The target is a carboxypeptidase regulatory-like domain-containing protein from Rhodococcus.

Target sequence: MTQLRIVVPEDFIMDGMASIPEVGDRVGYLLQFQEGRPQANPEMSNRVLARVEVLNEGRLSAGRIDPSGTSHPGTYSMQLHGDGWRAYFRSSRLYQDTATLTGTFGAGWPGVIPIDTETTGVVTRCQLITRVSYPDSAGRHTQPSTDTLGPVPEGQKGFRLGLVPVGPAPQGASGWVAMSPPQDGPWTREAGILVELETSAPQPH

Starting nanobody, numbered sequentially along the chain: QVQLVESGGGLVQAEGSLRLSCLVSGDVYNIESLGWYRQAPGKQREFVARIFVNDVTYYADSVRGRFTISKDNSKKTLYLQMGSLQPEDTAVYYCRLTSSYSYWGQGTQVTVSS

Predicted complex (target, then binder):
């Protein structure tokens, strides 16, 4: 059995794809993996040994332009196979055979993750992710953010700056807070749940 | 800087149809998805539909089969086609753009009479 640290984003929970889990719950997530060591808490990272299955015959995906006109460059698509887990992995580098990787697991949506990477297991720990970012000289929060981990408050059902109020409404709010990031100071928000999962054996197929 | 402006709400009879629009203005980095949410009187804001930049869509169970989310990237517009409307669909409908954080519109009222 393998322990994984999985980021379950606030909007994944708020849109009804999952609930905030409790220790001892049996859950399953479609996993994606993002390589790298963020400026964030190292406890959110995983160091894994995986067999790499190259997807799309090793072709670099086409880039795309989002609704704002921002260009997104292409990547190689791969599936990682570990002991009791699978993950979708895109990278500017094409890995082959076996790789040791450091990065972050995230829960993702079917169809956005184009392959079946469901990993199931028992929740051994849950931590609330609080994210802080700082604006650049133009007031944009494009700098790397800093994530911190803390206990999930008992009875929490939603996230600050999410769709569901976190506890009683804050001062002056009616239960929902939609906020623009401040242009001249730090922005602190709840970003999701870090779930530690003890995996089960993969299903046949 | 970034603004979302909803339009197309109004009063409609049960079983009727409406089309909501959401115009996105300004520059947004790393857009992940666009979505519709609604809030009825005395209720919490709830998810309605979401469309990702790769055009994958998700719907709340209560609207699946009746509502269609779509976008037009060239017009910077998100749409919600609502059909077979029922009185329980009465709510203020909000557009959401998700990137590293969320942007919300001011909402448009939809009222479905019985």
């Amino acid at each position: 059995m393998t322990q994984l640290r999985i980021v379950v984003p606030e909007d994944f929970i708020m849109d009804g794809m999952a609930s905030i889990p409790e220790v001892g719950d049996r859950v399953g997530y479609l996993l994606q993996f993002q390589e790298g060591r963020p400026q964030a808490n190292p406890e959110m990272s995983n160091r894994v040994l995986a067999r790499v299955e190259v997807l799309n015959e090793g072709r670099l995906s086409a880039g795309r332009i989002d609704p704002s006109g921002t260009s997104h460059p292409g990547t190689y698509s791969m599936q990682l196979h570990g002991d009791g887990w699978r993950a979708y992995f895109r990278s500017s580098r094409l890995y082959q055979d076996t790789a040791t990787l450091t990065g972050t697991f995230g829960a993702g949506w079917p169809g956005v993750i184009p392959i079946d990477t469901e990993t199931t297991g028992v929740v051994t720990r849950c931590q609330l992710i609080t994210r802080v970012s700082y604006p650049d000289s133009a007031g944009r929060h494009t700098q790397p953010s800093t994530d911190t981990l803390g206990p999930v408050p008992e009875g929490q059902k939603g996230f600050r700056l999410g769709l569901v109020p976190v506890g009683p409404a804050p001062q002056g709010a009616s239960g929902w807070v939609a906020m623009s990031p401040p242009q001249d100071g730090p922005w602190t928000r709840e970003a999701g749940i870090l779930v530690e999962l003890e995996t089960s054996a993969p299903q046949p197929h | 800087q970034v603004q979302l402006v909803e339009s197309g709400g109004g009063l409609v009879q049960a079983e009727g149809s409406l089309r909501l629009s959401c115009l996105v203005s300004g520059d947004v980095y790393n857009i992940e998805s666009l979505g519709w949410y609604r809030q009825a009187p005395g209720k919490q804001r709830e998810f309605v539909a979401r469309i990702f930049v790769n055009d994958v869509t998700y719907y709340a169970d209560s609207v699946r089969g009746r509502f269609t989310i779509s976008k037009d990237n060239s017009k910077k517009t998100l749409y919600l086609q609502m059909g077979s409307l029922q009185p329980e669909d009465t709510a203020v409908y909000y557009c959401r753009l998700t990137s590293s954080y969320s942007y919300w519109g001011q909402g448009t009222q939809v009222t479905v009479s019985s």

All structures and outcomes here were computed rather than measured, and real binding may differ.

## Round 1: positions 56 and 58

The binder bearing Val56Ala and Tyr58Trp was predicted to underperform the parent sequence, here the starting design. In CDR2, Val56 had rested against target Gly111 and Val112, whereas alanine only grazed Gly111. Tyr58 had contacted target Met17, Trp109 and Pro110 and hydrogen-bonded to the Pro110 backbone; tryptophan kept only Met17. Either loss could have contributed, and both mutations were dropped.

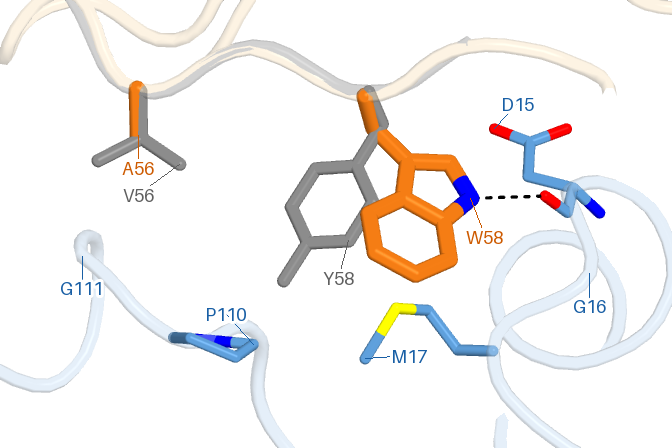
Val56Ala and Tyr58Trp near target Met17, Pro110 and Gly111, with old side chains gray (overlaid on the new pose), new ones orange and target residues blue. Each close-up shows one of several predicted models, with close polar atoms joined by dashes; a bond that most other predictions lack is treated as absent in the text.

## Round 2: positions 29 and 101

In terms of predicted binding, Tyr29Leu with Tyr101Phe made the binder superior to the parent sequence. CDR1 residue 29 gave up only a glancing contact with target Thr70. In CDR3, Tyr101 had lain against target Trp187, while phenylalanine settled against Ser133, Thr142 and Arg189. Binder Trp104 also gained contact with target Met14. Neither mutation could be credited alone, and both were carried forward.

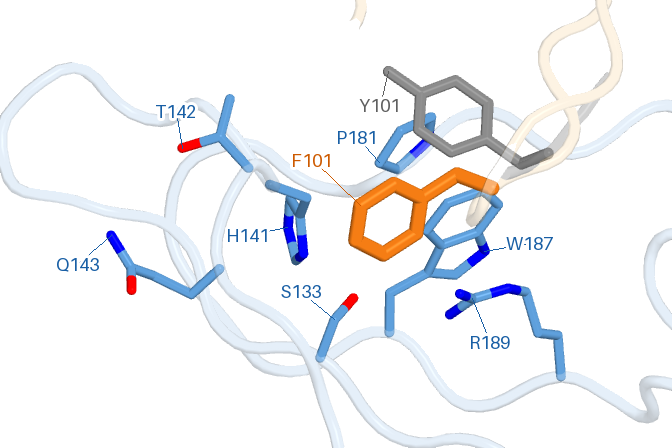
Tyr101Phe among target Ser133, Thr142, Trp187 and Arg189.

## Round 3: position 98

Thr98Tyr was evaluated next, and the result was a tighter predicted binder than the parent sequence. This CDR3 threonine had scarcely reached target Asp11. Tyrosine lay against both Asp11 and Asp15 and hydrogen-bonded to Asp15. Its long ring, tipped with a hydroxyl, apparently suited this acidic helical surface well enough to outweigh lost contacts with target Met14 and Pro67. It was retained.

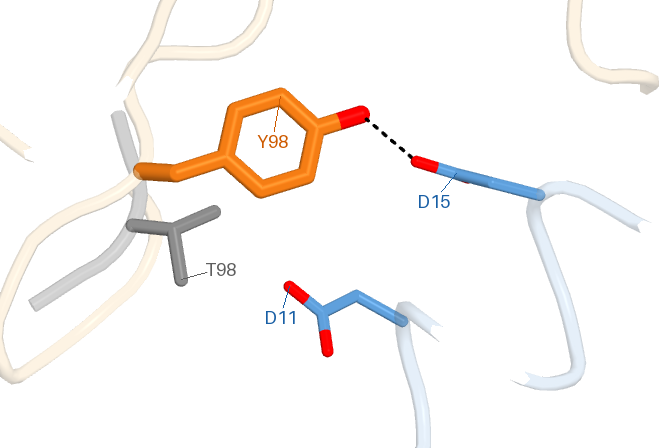
Thr98Tyr beside target Asp11 and Asp15.

## Round 4: position 98

The Tyr98Leu form of the binder was expected to grip the target far less tightly than the parent sequence. Leucine still touched target Asp11 but lost Asp15, and binder Phe101 parted from target Trp187. A shorter hydrocarbon side chain offers a carboxylate no hydrogen bond, which probably explained part of the loss. Tyr98 stayed.

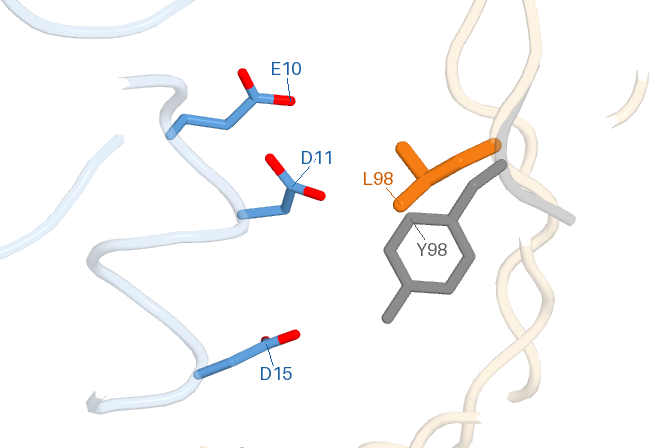
Tyr98Leu near target Glu10, Asp11 and Asp15.

## Round 5: position 52

What Phe52Tyr did to predicted binding, relative to the parent sequence, was reduce it sharply. Phe52 in CDR2 had occupied a nonpolar patch formed by target Trp109 and Val112, and the variant could not be placed reliably on the target. The added hydroxyl may have been too bulky or too polar for that site. Phenylalanine was kept.

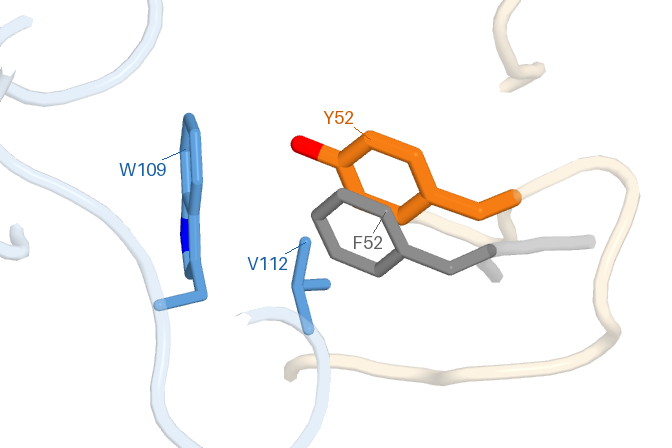
Phe52Tyr beside target Trp109 and Val112.

## Round 6: positions 52 and 102

With Phe52Ser and Ser102Asp, the binder appeared in the prediction to bind much less tightly than the parent sequence. No dependable binding geometry emerged. Serine removed the ring that had covered target Trp109 and Val112. In CDR3, Ser102 had brushed target Glu10, Pro181 and Trp187, so aspartate risked repulsion from Glu10. Both mutations were discarded.

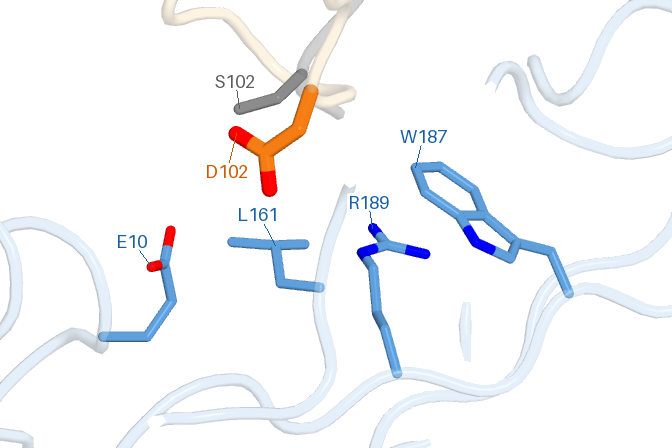
Ser102Asp near target Glu10, Leu161, Trp187 and Arg189.

## Round 7: positions 27 and 96

The binder bearing Asp27Asn and Arg96Ile was predicted to fall far short of the parent sequence. CDR1 residue 27, previously without a stable partner, now touched target Pro67. Isoleucine, however, could not replace the salt bridge from CDR3 Arg96 to target Glu10. The binder shifted, and its Tyr98 lost the hydrogen bond to target Asp15. The missing charge was the likelier cause, and neither mutation was kept.

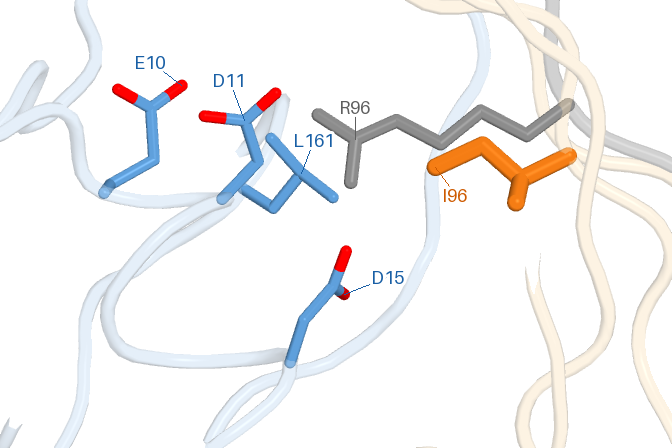
Arg96Ile near target Glu10, Asp11, Asp15 and Leu161.

## Round 8: positions 58 and 96

For modelled binding, Tyr58Lys with Arg96Lys left the binder far inferior to the parent sequence. Lys96 preserved the salt bridge to target Glu10. Lys58 retained target Met17 but lost Trp109 and Pro110, including the backbone hydrogen bond, and the binder moved. A flexible, charged chain was probably a poor substitute for a ring on these nonpolar residues. The pair was dropped.

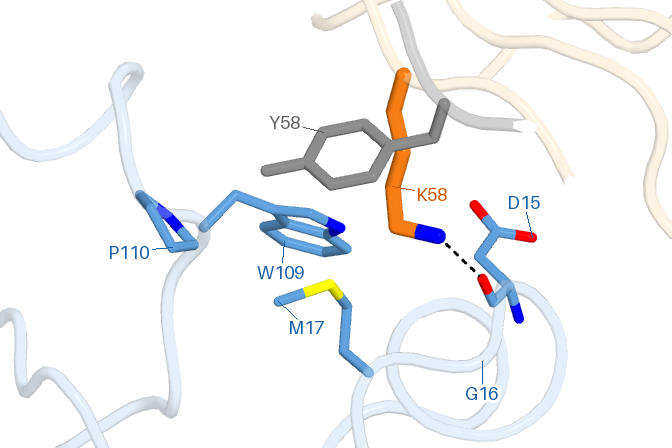
Tyr58Lys near target Met17, Trp109 and Pro110.

## Round 9: positions 52 and 98

Phe52Leu and Tyr98Phe were evaluated together, giving a much looser predicted binder than the parent sequence. Its placement was too uncertain to interpret. Leucine removed the aromatic face that had met target Trp109 and Val112, and phenylalanine lacked the hydroxyl for bonding to target Asp15. Conserving hydrophobic character seemed insufficient, and neither mutation was retained.

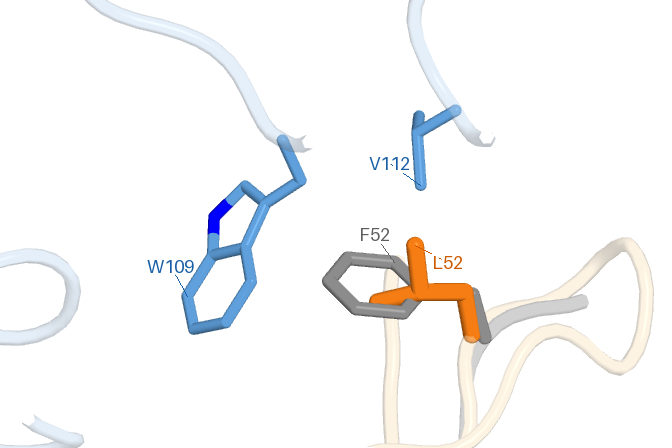
Phe52Leu, overlaid on the earlier pose, beside target Trp109 and Val112.

## Round 10: positions 96 and 98

The form carrying Arg96Lys and Tyr98Arg was expected to hold the target less tightly than the parent sequence. Each new side chain formed salt bridges with target Glu10 and Asp11, and Arg98 also touched Pro9. Yet residue 98 lost target Asp15, the binder shifted, and its Arg50 left target Trp109. Extra ion pairs apparently did not compensate, and the parent sequence stood.

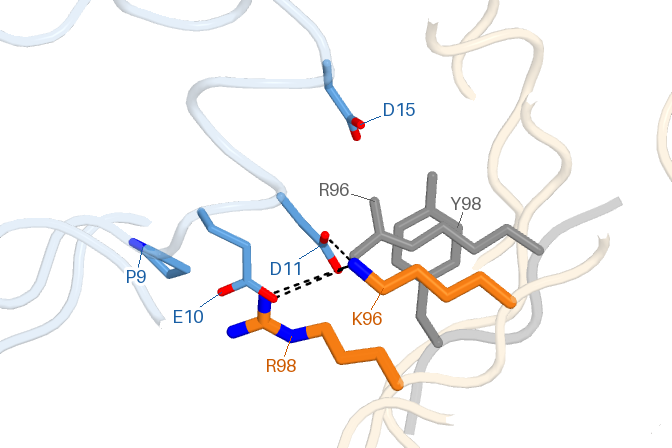
Arg96Lys and Tyr98Arg near target Pro9, Glu10, Asp11 and Asp15.

## Round 11: positions 50 and 98

Relative to the parent sequence, Arg50Met with Tyr98Thr greatly reduced predicted binding. No reliable complex was obtained. CDR2 Arg50 had formed salt bridges with target Asp11 and Asp15 while leaning on Trp109, and methionine offered length without charge. Threonine undid the mutation from round 3. Together they presumably left the aspartates poorly partnered, and both were rejected.

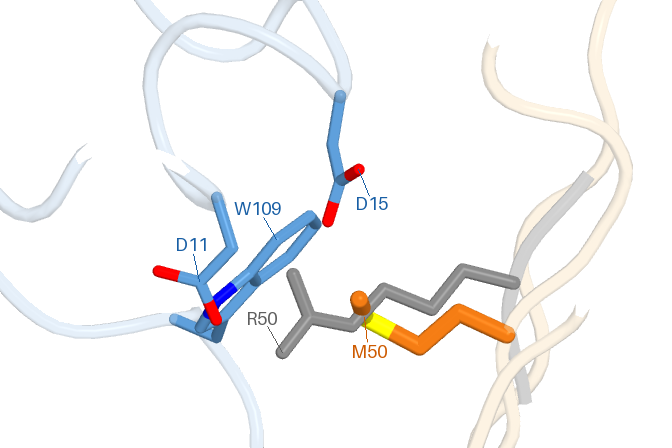
Arg50Met near target Asp11, Asp15 and Trp109.

## Round 12: position 98

With Tyr98Arg alone, the modelled binder appeared to bind less tightly than the parent sequence. Arginine formed a salt bridge with target Asp11 but gave up Asp15, and binder Arg50 again lost target Trp109. The penalty was smaller than with leucine, suggesting that charge partly made up for the tyrosine's lost contacts. Tyr98 remained.

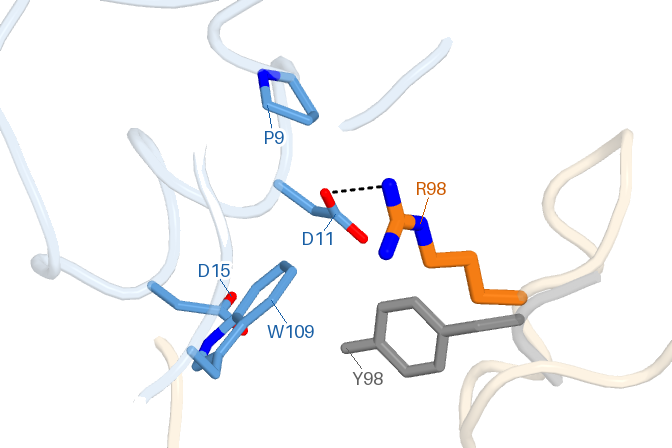
Tyr98Arg near target Pro9, Asp11, Asp15 and Trp109.

## Round 13: positions 56 and 101

The binder bearing Val56Trp and Phe101Tyr was predicted to outperform the parent sequence. Valine had touched target Gly111 and Val112, whereas the broad indole spread across Trp109, Pro110 and Gly111. The restored Tyr101 met target His141, Pro181 and Trp187, leaving neighbors such as Ser133 and Arg189.

As the binder shifted, its Tyr58 switched backbone hydrogen bonds from target Pro110 to Gly16, and its Arg96 added a salt bridge to target Asp15. The gain could not be assigned to either mutation, and both entered the parent sequence.

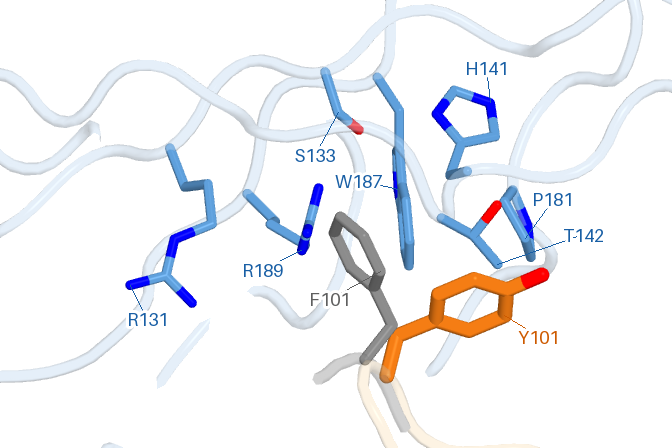
Phe101Tyr among target Ser133, His141, Pro181, Trp187 and Arg189.

## Round 14: positions 58 and 96

In predicted binding, Tyr58His with Arg96Trp made the binder far inferior to the parent sequence. Histidine kept target Met17, lost Trp109 and hydrogen-bonded to the backbone of Asp15 instead of Gly16. Trp96 touched target Asp11 but could not reproduce the salt bridges to Glu10 and Asp15. The binder moved, also breaking the hydrogen bond from its Tyr98. Both mutations were dropped.

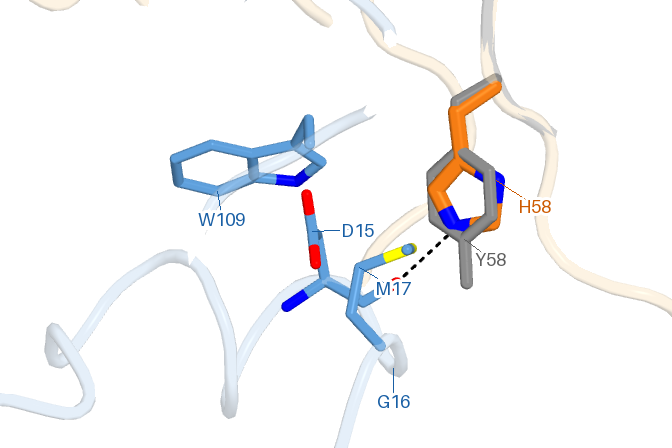
Tyr58His near target Asp15, Gly16, Met17 and Trp109.

## Round 15: positions 58 and 101

Tyr58Gln and Tyr101Phe were evaluated next, yielding a far looser predicted binder than the parent sequence. In the shifted complex neither residue kept a lasting contact, leaving target Gly16, Met17 and Trp109 on one side and His141, Pro181 and Trp187 on the other. Because Phe101 had been tolerated earlier, glutamine was the stronger suspect. Neither was kept.

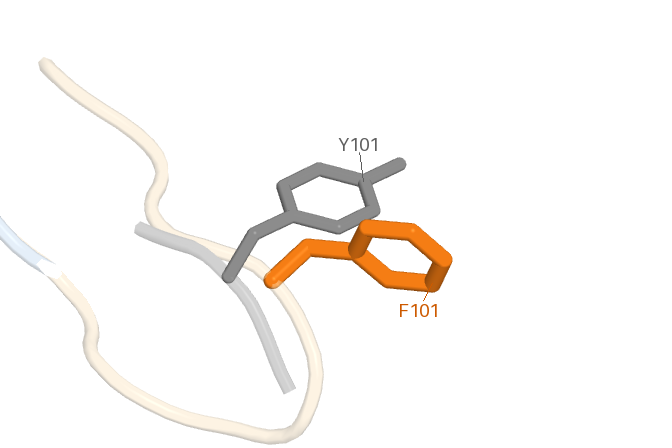
Tyr101Phe, with the old binder overlaid on the new pose and no target residue near enough to draw.

## Round 16: positions 50 and 58

The Arg50Phe and Tyr58Trp form was expected to grip the target much less tightly than the parent sequence. Its position on the target was unresolved. Phenylalanine could not pair with target Asp11 and Asp15 as arginine had, and tryptophan lacked the hydroxyl likely needed for the bond to the Gly16 backbone. Both were discarded.

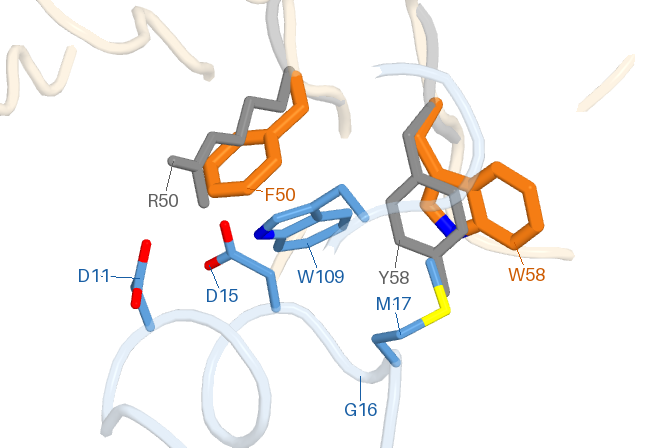
Arg50Phe and Tyr58Trp, overlaid on the earlier pose, near target Asp11, Asp15, Gly16, Met17 and Trp109.

## Round 17: positions 98 and 100

What Tyr98Trp and Ser100Asp did to computed binding, against the parent sequence, was weaken it greatly. Tryptophan hydrogen-bonded to target Asp11 instead of Asp15, and CDR3 residue 100 had no stable partner before or after. The binder shifted, and its Tyr37 and Arg96 also lost target Asp15. The larger ring or the added negative charge may have displaced it, and neither was retained.

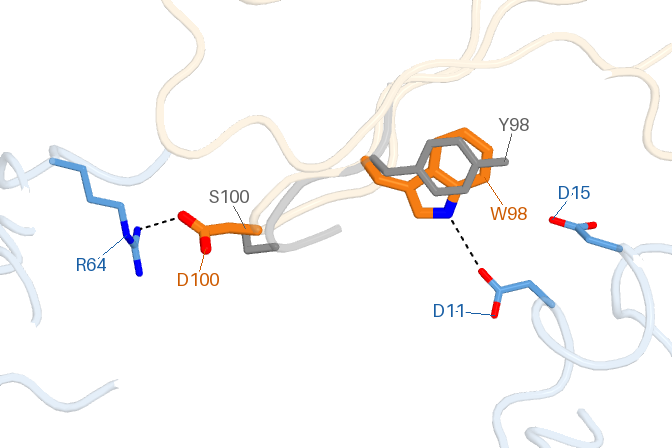
Tyr98Trp and Ser100Asp near target Asp11, Asp15 and Arg64, with the old binder overlaid on the new pose.

## Round 18: positions 58 and 98

With Tyr58Asn and Tyr98Ser, the binder appeared in the model to bind far less tightly than the parent sequence. Asparagine only skimmed target Met17 and Trp109 and lost the Gly16 hydrogen bond, while serine held neither Asp11 nor Asp15. The binder shifted, and its Arg96 also left target Asp15. These small polar residues presumably lacked tyrosine's reach, and both were rejected.

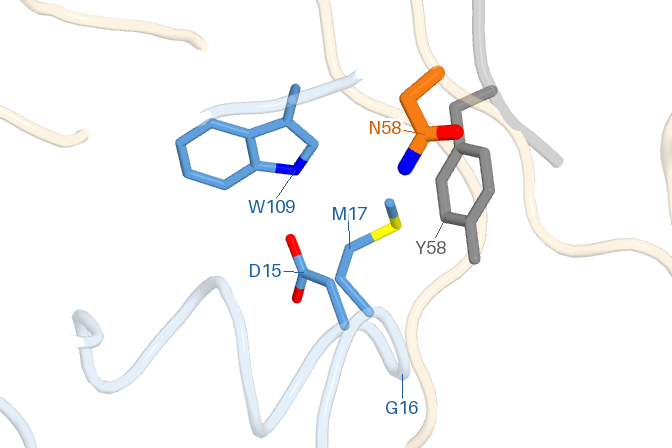
Tyr58Asn near target Asp15, Gly16, Met17 and Trp109.

## What the predictions favor

The best design came from round 13 and carried Tyr29Leu, Val56Trp and Thr98Tyr. It was predicted to bind far better than the starting nanobody, with a confidently modelled interface.

Final sequence: QVQLVESGGGLVQAEGSLRLSCLVSGDVLNIESLGWYRQAPGKQREFVARIFVNDWTYYADSVRGRFTISKDNSKKTLYLQMGSLQPEDTAVYYCRLYSSYSYWGQGTQVTVSS

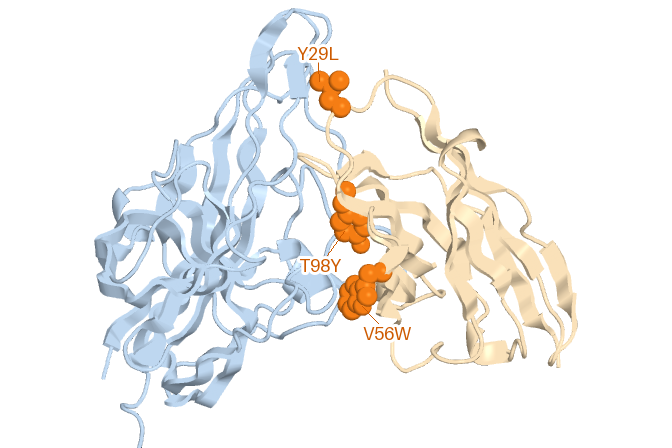
The final complex, with the target pale blue, the binder pale orange and side chains that differ from the start as orange spheres.

At the target's acidic helix (Glu10, Asp11, Asp15), the predictions favored arginines at binder positions 50 and 96 for salt bridges and tyrosine at 98 for a hydrogen bond to Asp15. Framework Tyr37 and Phe47 also met Asp15. Binder Glu32 remained near the like-charged Asp11, but was never mutated.

Around target Met17 and the Trp109 to Val112 loop, they favored aromatic binder residues: phenylalanine at 52, tryptophan at 56 and tyrosine at 58, with Tyr58 and Asn54 hydrogen-bonding to the target backbone. Near target Trp187, binder position 101 accommodated tyrosine or phenylalanine.

The predictions argued against replacing binder Phe52 or Tyr98, even conservatively, and against trading the latter's hydrogen bond for more charge. Variants that replaced Tyr58, neutralized either arginine or added aspartate to CDR3 also fared worse, although each carried a second mutation.